Designing a nanobody against an organic solvent tolerance ABC transporter substrate-binding protein

Target, from Desulfobacterales: MITKWLGLSLVLMLVGMTTLVHGTPPMETLQKPMNEIVSILKDPQYREKDKKEVQREELWKIIRGIFDFREMSKRSLARNWKRFNSGQRDRFTDVFSTLLGNIYLNKVQGEYHDERVVYLGEAIIKDKKAIVKTEIVRENGKIPMNYHLRLHGKKWKIYDVIIEGVGLVKNYRTQFKKILRKVSPDQLIERLKKKNEAQKKKTAQQ

Starting nanobody, numbered sequentially rather than by an antibody scheme: QVQLVESGGGLVQPGRSLRLSCAASGYFFSAFERAWYRQAPGKQRELVASILGDFLINYADSVKGRFTISRDNGKNTVYLQMNSLKPEDTAVYYCNVEGSNYWGQGTQVTVSS

Folding the sequences together gives this model.
């Protein structure tokens, strides 16, 4: 009788423990791709100026796998999202994700000096959203970097980043709201596309 | 922590020019929308100009054609070139990281004969 009860209790504990570990936690989902990003940034094969585009393309492959750029676009357009049809939403997502890559990857690639990522904690919110808190540790300080993630199917993906207390989505939402009072969705898409094309021409001529 | 510092205000005659500067200490602030706001005595703070990167620029209708916002990423600084100044441009000018609580202390611009 007693041995029977102890055996059943152990099985329930083990099942409970396995279900608690079931599915990859949000922080763990980010750690491998972030380590790959840091490894590519450190790699001396990309140190020379003519290797930066190849390095950028390698970084971009990883980033496309961990970011939900469509969700990020939707949140950045907010109420204006409904003004975009399906084709416009796809085109906006493409030009906006390209713009973000141009702004942030060029800065990180140009200025990397052995920074480290430190993971501070995570929180799951109503099973479908999460926050992963990190710091980029630099020689002269720390840069808080908090990732907001949601489940896309069974995989956690980033839909917002809070950088030094400034929300990336909120910052762009404010700008797009101002512009879209004066221009159409197609006009905004065209402005972003032309900016991305102008940046590509400058990089090719250098 | 992170700071924004305005400079370049002063007293000028109508029709003259001033250039405001906003230096920032946040590492990634060059990648965020930066804005100039102004507040005249007894009025609400209003947007004057904003810039995201160097390509998404907005102006208030009252300053369009007279004011130019720009940035120097090497100095992490945003500028407001104010030409053809009018008495109604008299205000305290604040820089801001849009969508955040990060504001400078403000710089006074007075346009008077």
């Amino acid at each position: 009788m007693i041995t029977k009860w102890l055996g059943l209790s152990l099985v329930l504990m083990l099942v409970g423990m396995t279900t608690l570990v079931h599915g990859t936690p949000p922080m763990e989902t980010l750690q491998k791709p972030m380590n790959e990003i840091v490894s590519i940034l450190k790699d001396p094969q990309y140190r020379e100026k003519d290797k930066k585009e190849v390095q950028r393309e390698e970084l971009w492959k990883i980033i496309r796998g961990i970011f939900d750029f469509r969700e990020m676009s939707k949140r950045s357009l907010a109420r204006n999202w409904k003004r975009f049809n399906s084709g416009q939403r796809d085109r906006f997502t493409d030009v906006f994700s390209t713009l973000l890559g141009n702004i942030y990857l060029n800065k990180v690639q140009g200025e990397y000096h052995d920074e480290r990522v430190v993971y501070l904690g995570e929180a799951i919110i109503k099973d479908k959203k999460a926050i992963v808190k990190t710091e980029i540790v630099r020689e002269n300080g720390k840069i808080p970097m908090n990732y907001h993630l949601r489940l896309h199917g069974k995989k956690w993906k980033i839909y917002d980043v809070i950088i030094e207390g400034v929300g990336l989505v909120k910052n762009y939402r404010t700008q797009f709201k101002k512009i879209l009072r004066k221009v159409s969705p197609d006009q905004l898409i065209e402005r972003l596309k032309k900016k991305n094309e102008a940046q590509k021409k400058k990089t090719a001529q250098q | 922590q992170v700071q924004l510092v305005e400079s370049g205000g002063g007293l000028v005659q109508p029709g003259r020019s001033l250039r405001l500067s906003c230096a920032a200490s946040g590492y990634f602030f060059s990648a965020f929308e930066r804005a100039w706001y102004r507040q005249a005595p007894g009025k609400q703070r209003e947007l004057v100009a904003s810039i995201l990167g160097d390509f998404l620029i907005n102006y208030a209708d009252s300053v369009k054609g007279r004011f130019t916002i720009s940035r120097d990423n090497g100095k992490n600084t945003v500028y407001l070139q104010m030409n053809s100044l009018k008495p109604e441009d008299t205000a305290v000018y604040y820089c801001n990281v849009e969508g955040s609580n990060y504001w400078g202390q403000g710089t006074q611009v007075t346009v008077s004969s």

All structures and binding outcomes here are computed predictions, with no experiment behind them.

1. The first design swaps G to L at binder position 99, in CDR3, where glycine only grazes target K170 and T174. Predicted affinity falls relative to the starting nanobody, which remains the current lead. Leucine rests against K170 but cannot hydrogen-bond through its side chain, so it may suit this polar patch poorly.

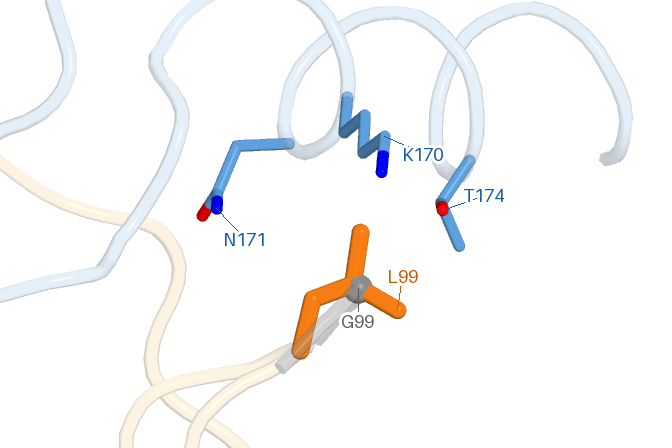
G to L at position 99 near target K170, N171 and T174, with old side chains gray, new ones orange and target residues blue. These views use one predicted model apiece and draw its polar contacts as dashes; the text follows the consensus of the predictions, so the two can differ.

2. In CDR2, S to D at position 50 replaces a serine that hydrogen-bonds to target Q175. Predicted affinity holds about level, and the swap is not kept. Aspartate forms a salt bridge with target K178 instead, apparently trading one polar contact for another of similar worth.

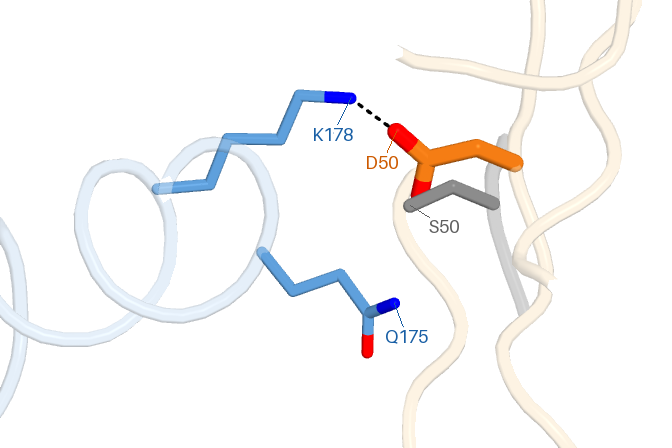
S to D at position 50, with target Q175 and K178.

3. This design pairs G to P at position 53, in CDR2, with G to N at position 99. The first glycine has no steady contact, and the second brushes target K170 and T174. Predicted affinity rises, making this the current lead. Binder N99 lies against K170 and hydrogen-bonds to its backbone and to T174, as leucine did not. Proline finds no steady partner but could stiffen the loop, so either swap may contribute.

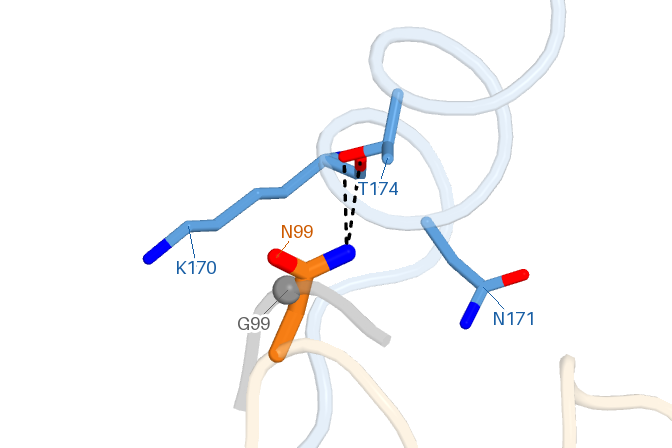
G to N at position 99, with target K170, N171 and T174.

4. Next come S to V at position 50 and L to F at position 52, both in CDR2. In the current lead, the serine only skims target Q175 and K178, while the leucine sits against Y172 and Q175. The pair lowers predicted affinity and is dropped. Valine hardly reaches K178, and phenylalanine keeps Q175 but loses Y172. Binder A31 and N99 also lose hydrogen bonds, suggesting a disturbance beyond CDR2.

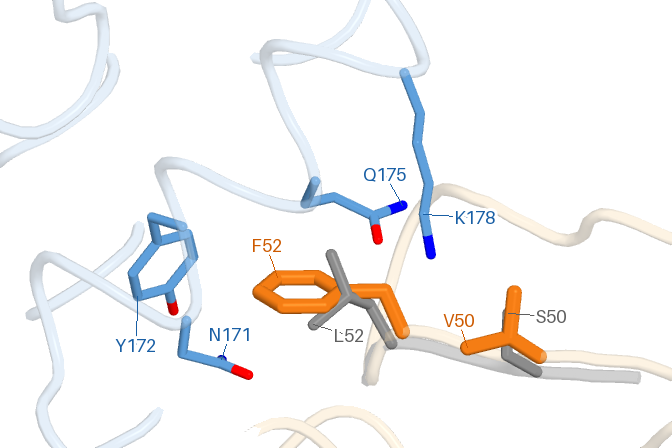
L to F at position 52 and S to V at position 50, with target N171, Y172, Q175 and K178.

5. Y to F at position 27, in CDR1, accompanies V to F at position 97, in CDR3. The tyrosine lies against target K107, R138 and I143, with backbone hydrogen bonds to K107 and E164; the valine touches V166. Predicted affinity falls sharply, and the lead stands. No reliable binding arrangement emerges, so the cause is uncertain: the missing hydroxyl, the added bulk at 97, or both.

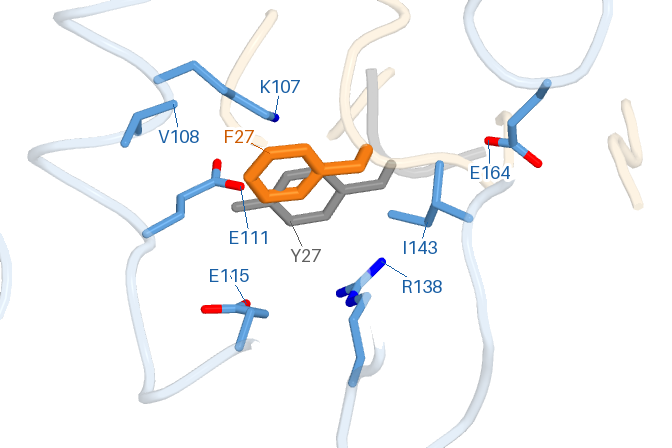
Y to F at position 27, with target residues including K107, E111, R138 and I143.

6. Here A to I at position 31, in CDR1, joins L to F at position 52. The alanine touches target Y104 and hydrogen-bonds to it through the backbone, while the leucine meets Y172 and Q175. Predicted affinity barely moves, and neither swap is kept. Isoleucine reaches target I103 and makes a backbone hydrogen bond to N171, and phenylalanine rests on T174 and Q175. These gains may simply offset the lost contacts.

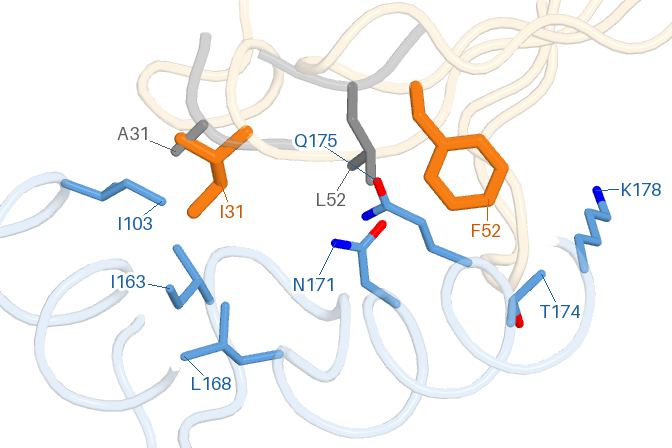
L to F at position 52 and A to I at position 31, with target residues including I103, N171, T174 and Q175.

7. F to L at position 32 alters a CDR1 residue nestled among target I163, V166, L168 and N171. Predicted affinity falls, so phenylalanine stays. Leucine retains only V166, and neighboring binder E33 loses its bonds to target N171 and K178. Although leucine is also hydrophobic, it seems too small to fill this largely nonpolar site.

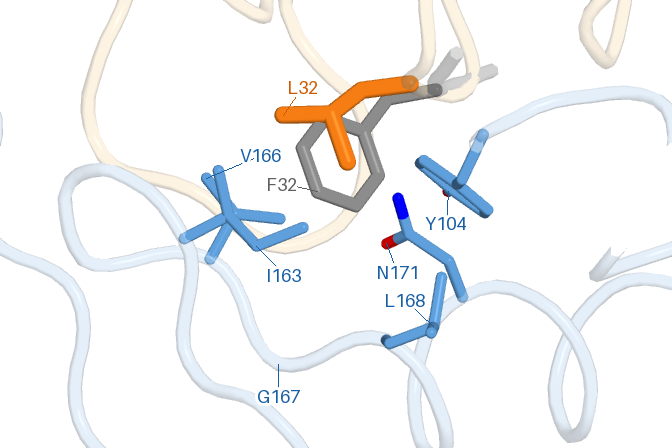
F to L at position 32, with target residues including I163, V166, L168 and N171.

8. Within CDR2, L to F at position 52 is combined with D to S at position 54. The leucine contacts target Y172 and Q175, and the aspartate's backbone hydrogen-bonds to K195. Down goes predicted affinity, leaving the lead unchanged. Phenylalanine touches Q175 and K178 but again misses Y172. Serine keeps the backbone bond while removing a negative charge near a lysine, and either change could be costly.

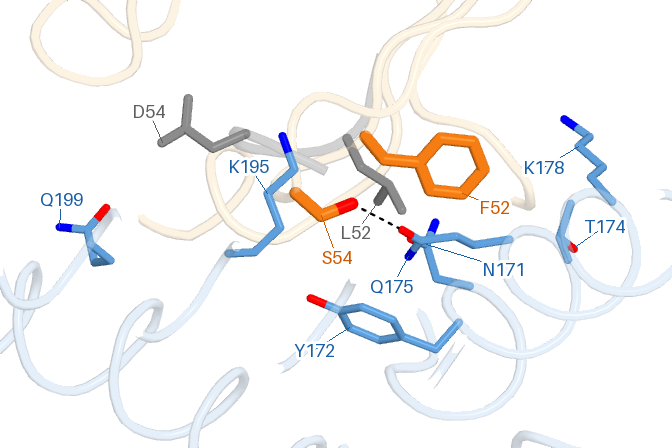
L to F at position 52 and D to S at position 54, with target residues including Y172, Q175, K178 and K195.

9. This design swaps F to H at position 28, in CDR1, and F to L at position 55, in CDR2. Binder F28 sits among target K107, V108, I143, M145 and I163, while F55 makes a backbone hydrogen bond to K195. Predicted affinity falls steeply, and both swaps are discarded. The complex cannot be modelled with confidence. Polar histidine plausibly fits the greasy surroundings of position 28 badly, though its effect is not isolated.

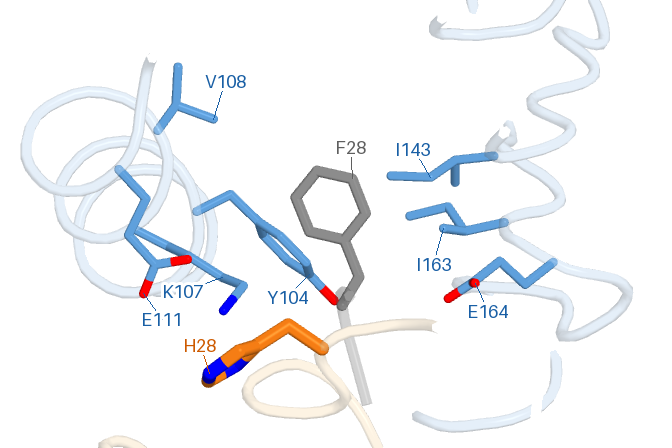
F to H at position 28, laid onto the current lead's pose, with target residues including Y104, K107, I143 and I163.

10. At CDR2 position 58, N to F replaces an asparagine that just brushes target K178. The result is a fall in predicted affinity, so asparagine stays. The ring finds no lasting partner, and binder A31 loses its backbone bond to target Y104. Hydrophobic bulk probably earns little without a surface to cover.

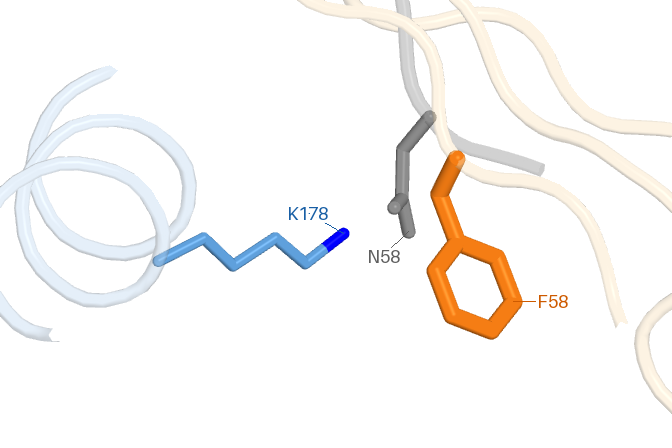
N to F at position 58, with target K178.

11. Lysines enter through Y to K at position 27 and F to K at position 55. The tyrosine lies along target K107, R138 and I143 and anchors its backbone to K107 and E164; the phenylalanine's backbone bonds to K195. Predicted affinity falls heavily, and the lead is retained. With no trustworthy pose, one can only suspect repulsion, since both swaps put positive charge near basic target residues.

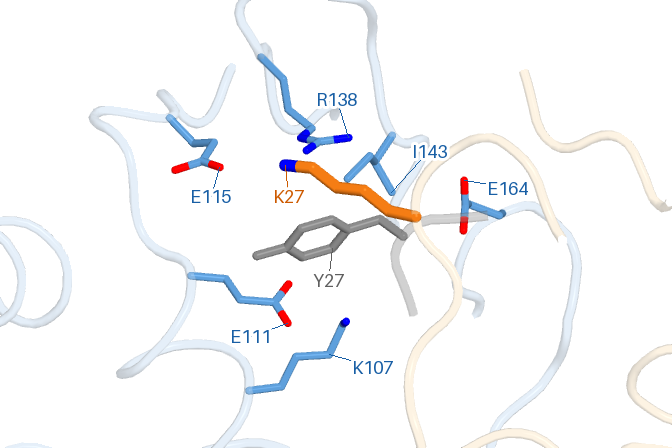
Y to K at position 27, laid onto the current lead's pose, with target residues including K107, E111, R138 and E164.

12. Y to R at position 102, in CDR3, replaces a tyrosine that covers target V166 and hydrogen-bonds to the backbone of E164. Predicted affinity falls, and the swap is set aside. Arginine scarcely reaches E164 despite their opposite charges, and binder V97 also loses V166. Tyrosine's combination of a flat ring and a hydroxyl seems better matched to this target loop.

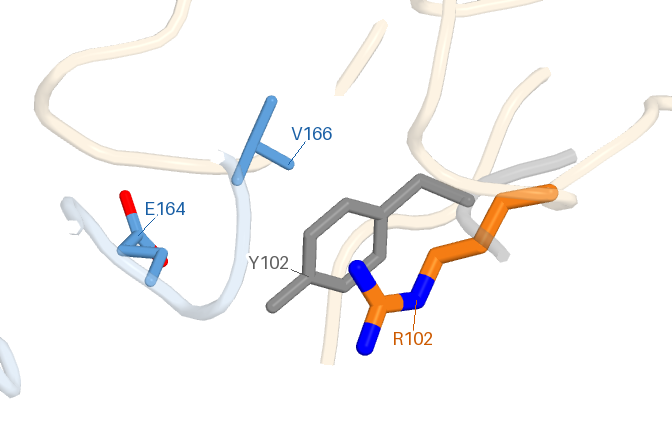
Y to R at position 102, with target E164 and V166.

13. In CDR1, E to A at position 33 removes a side chain that forms a salt bridge with target K178, on a residue whose backbone hydrogen-bonds to N171. Predicted affinity rises markedly, and this design becomes the current lead. Alanine keeps the backbone bond and tucks against target Q175. Binder F28 regains target Y104, A31 shifts its backbone bond from Y104 to Y172, and framework L47 meets K178. Glutamate's bulk, or the cost of shedding its water, may have outweighed the salt bridge.

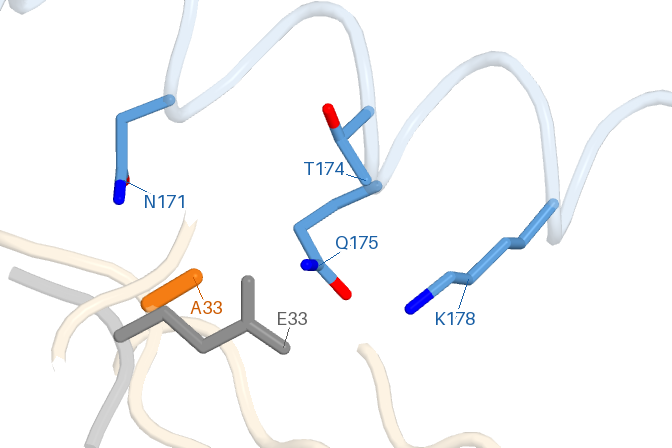
E to A at position 33, with target N171, T174, Q175 and K178.

14. The next swaps are L to N at position 52 and L to N at position 56, in CDR2. The first leucine touches target Y172 and Q175, and the second F176, I179 and L188. A large fall in predicted affinity follows, so both leucines stay. Binder N52 hydrogen-bonds to Q175 but loses Y172, N56 holds only I179, and D54 loses its salt bridge to target K195. Polar amides are probably poor cover for this hydrophobic surface.

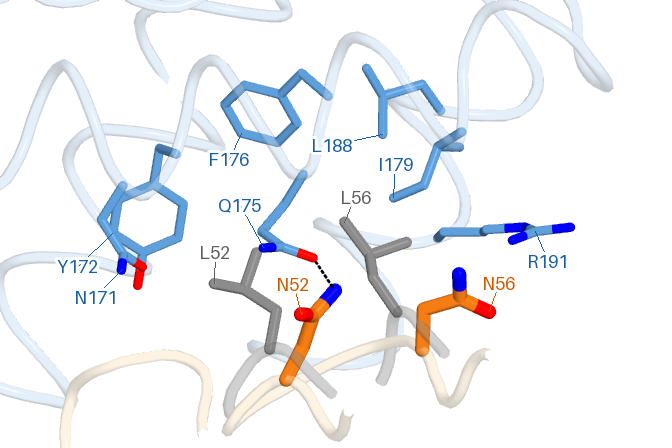
L to N at positions 56 and 52, with target residues including Y172, Q175, F176, I179 and L188.

15. S to G at position 30 comes with F to R at position 32, both in CDR1. The serine grazes target K107, while the phenylalanine contacts I163, V166, L168 and N171. Predicted affinity falls a long way, and neither is adopted. Glycine hardly touches target I103. Arginine keeps V166, forms a salt bridge with E164 and hydrogen-bonds to the I163 backbone, but leaves L168 and N171. Binder Y27 also loses its hold on target K107. Lost aromatic packing is a likely cause, though glycine may loosen the loop too.

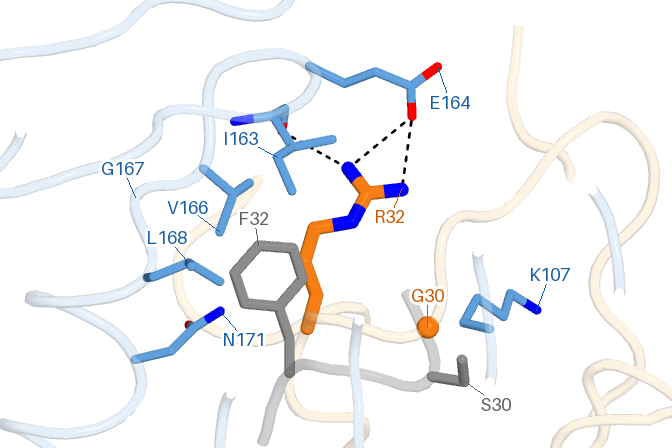
F to R at position 32 and S to G at position 30, with target residues including K107, I163, E164, V166 and L168.

16. Also in CDR1, Y to H at position 27 is paired with F to Y at position 29. The tyrosine contacts target K107, E111, R138 and I143, hydrogen-bonding to E111 and, through its backbone, to K107 and E164. The phenylalanine rests on E164 and V166. Predicted affinity falls, and the lead carries on. Histidine keeps only R138, now with a hydrogen bond, and I143, while the new tyrosine has no steady contact. Binder F28 loses I143 and its backbone bond to E164, suggesting that the whole stretch sits less snugly.

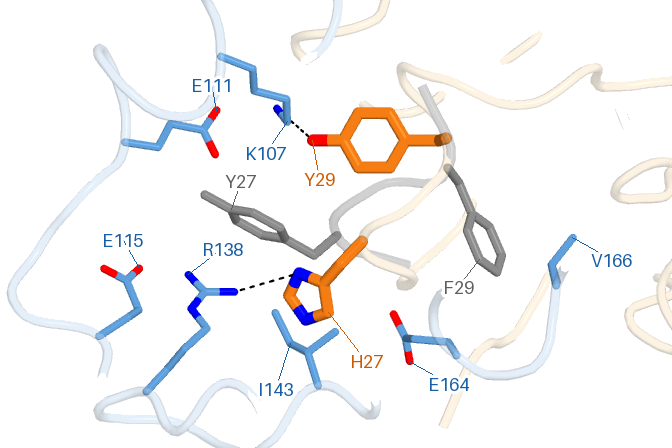
Y to H at position 27 and F to Y at position 29, with target residues including K107, E111, R138, E164 and V166.

17. This design swaps P to N at position 53 and N to R at position 99. The proline skims target I103, Y172 and K195, and the asparagine lies against K170, hydrogen-bonding to its backbone and to T174. Predicted affinity rises strongly, and both swaps enter the current lead. Binder N53 rests on K195, and F55 shifts from target L99 and L192 toward R191 and K194. Arginine stretches along K170, N171 and T174 and keeps the T174 hydrogen bond, despite the like charge of target R173 nearby. Its reach and polar tip may help, but so may the rearranged CDR2.

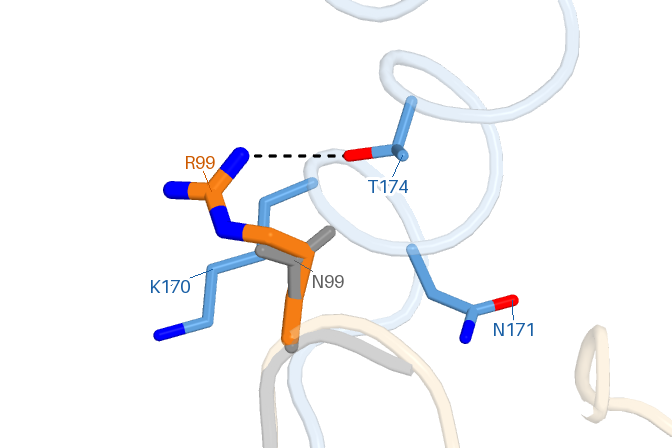
N to R at position 99, with target K170, N171 and T174.

That design is the best overall, with predicted affinity far above the start and a confidently modelled interface. Its net swaps are E to A at position 33, G to N at position 53 and G to R at position 99.

Final nanobody: QVQLVESGGGLVQPGRSLRLSCAASGYFFSAFARAWYRQAPGKQRELVASILNDFLINYADSVKGRFTISRDNGKNTVYLQMNSLKPEDTAVYYCNVERSNYWGQGTQVTVSS

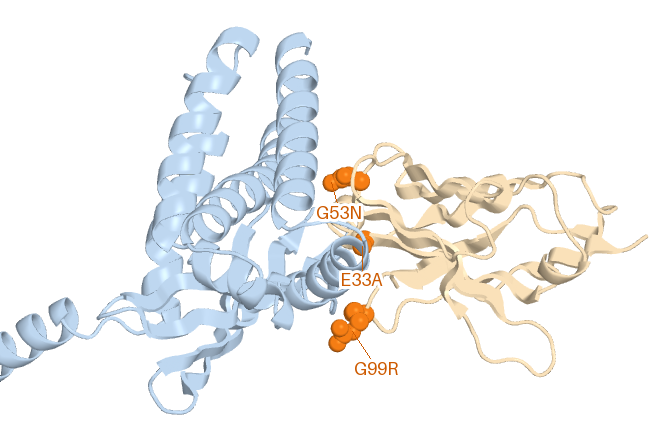
The final complex, with the target pale blue, the binder pale orange and side chains that differ from the start as orange spheres.

The predictions favor an aromatic CDR1. Binder Y27 spans target K107, E111, R138 and I143, F28 covers Y104, I143, M145 and I163, and F32 fills the site formed by I163, V166, L168 and N171. In CDR3, Y102 supplies a ring against target V166 and a hydrogen bond to the E164 backbone. Single swaps support the choices at 32 and 102, while the evidence at 27 and 28 comes from paired swaps.

They also favor a small side chain at binder position 33, beside target Q175, and leucines at 52 and 56, against Y172 and the surface around I179. Position 99 appears to prefer a side chain that can hydrogen-bond to target T174, although both gains there came with a swap at 53.

The models argue against replacing these aromatics with smaller or charged residues, making both CDR2 leucines polar, or adding hydrophobic bulk at 58 or 99. A salt bridge alone is no assurance of higher predicted affinity: adding one at 50 changes little, while giving one up at 33 brings a large gain.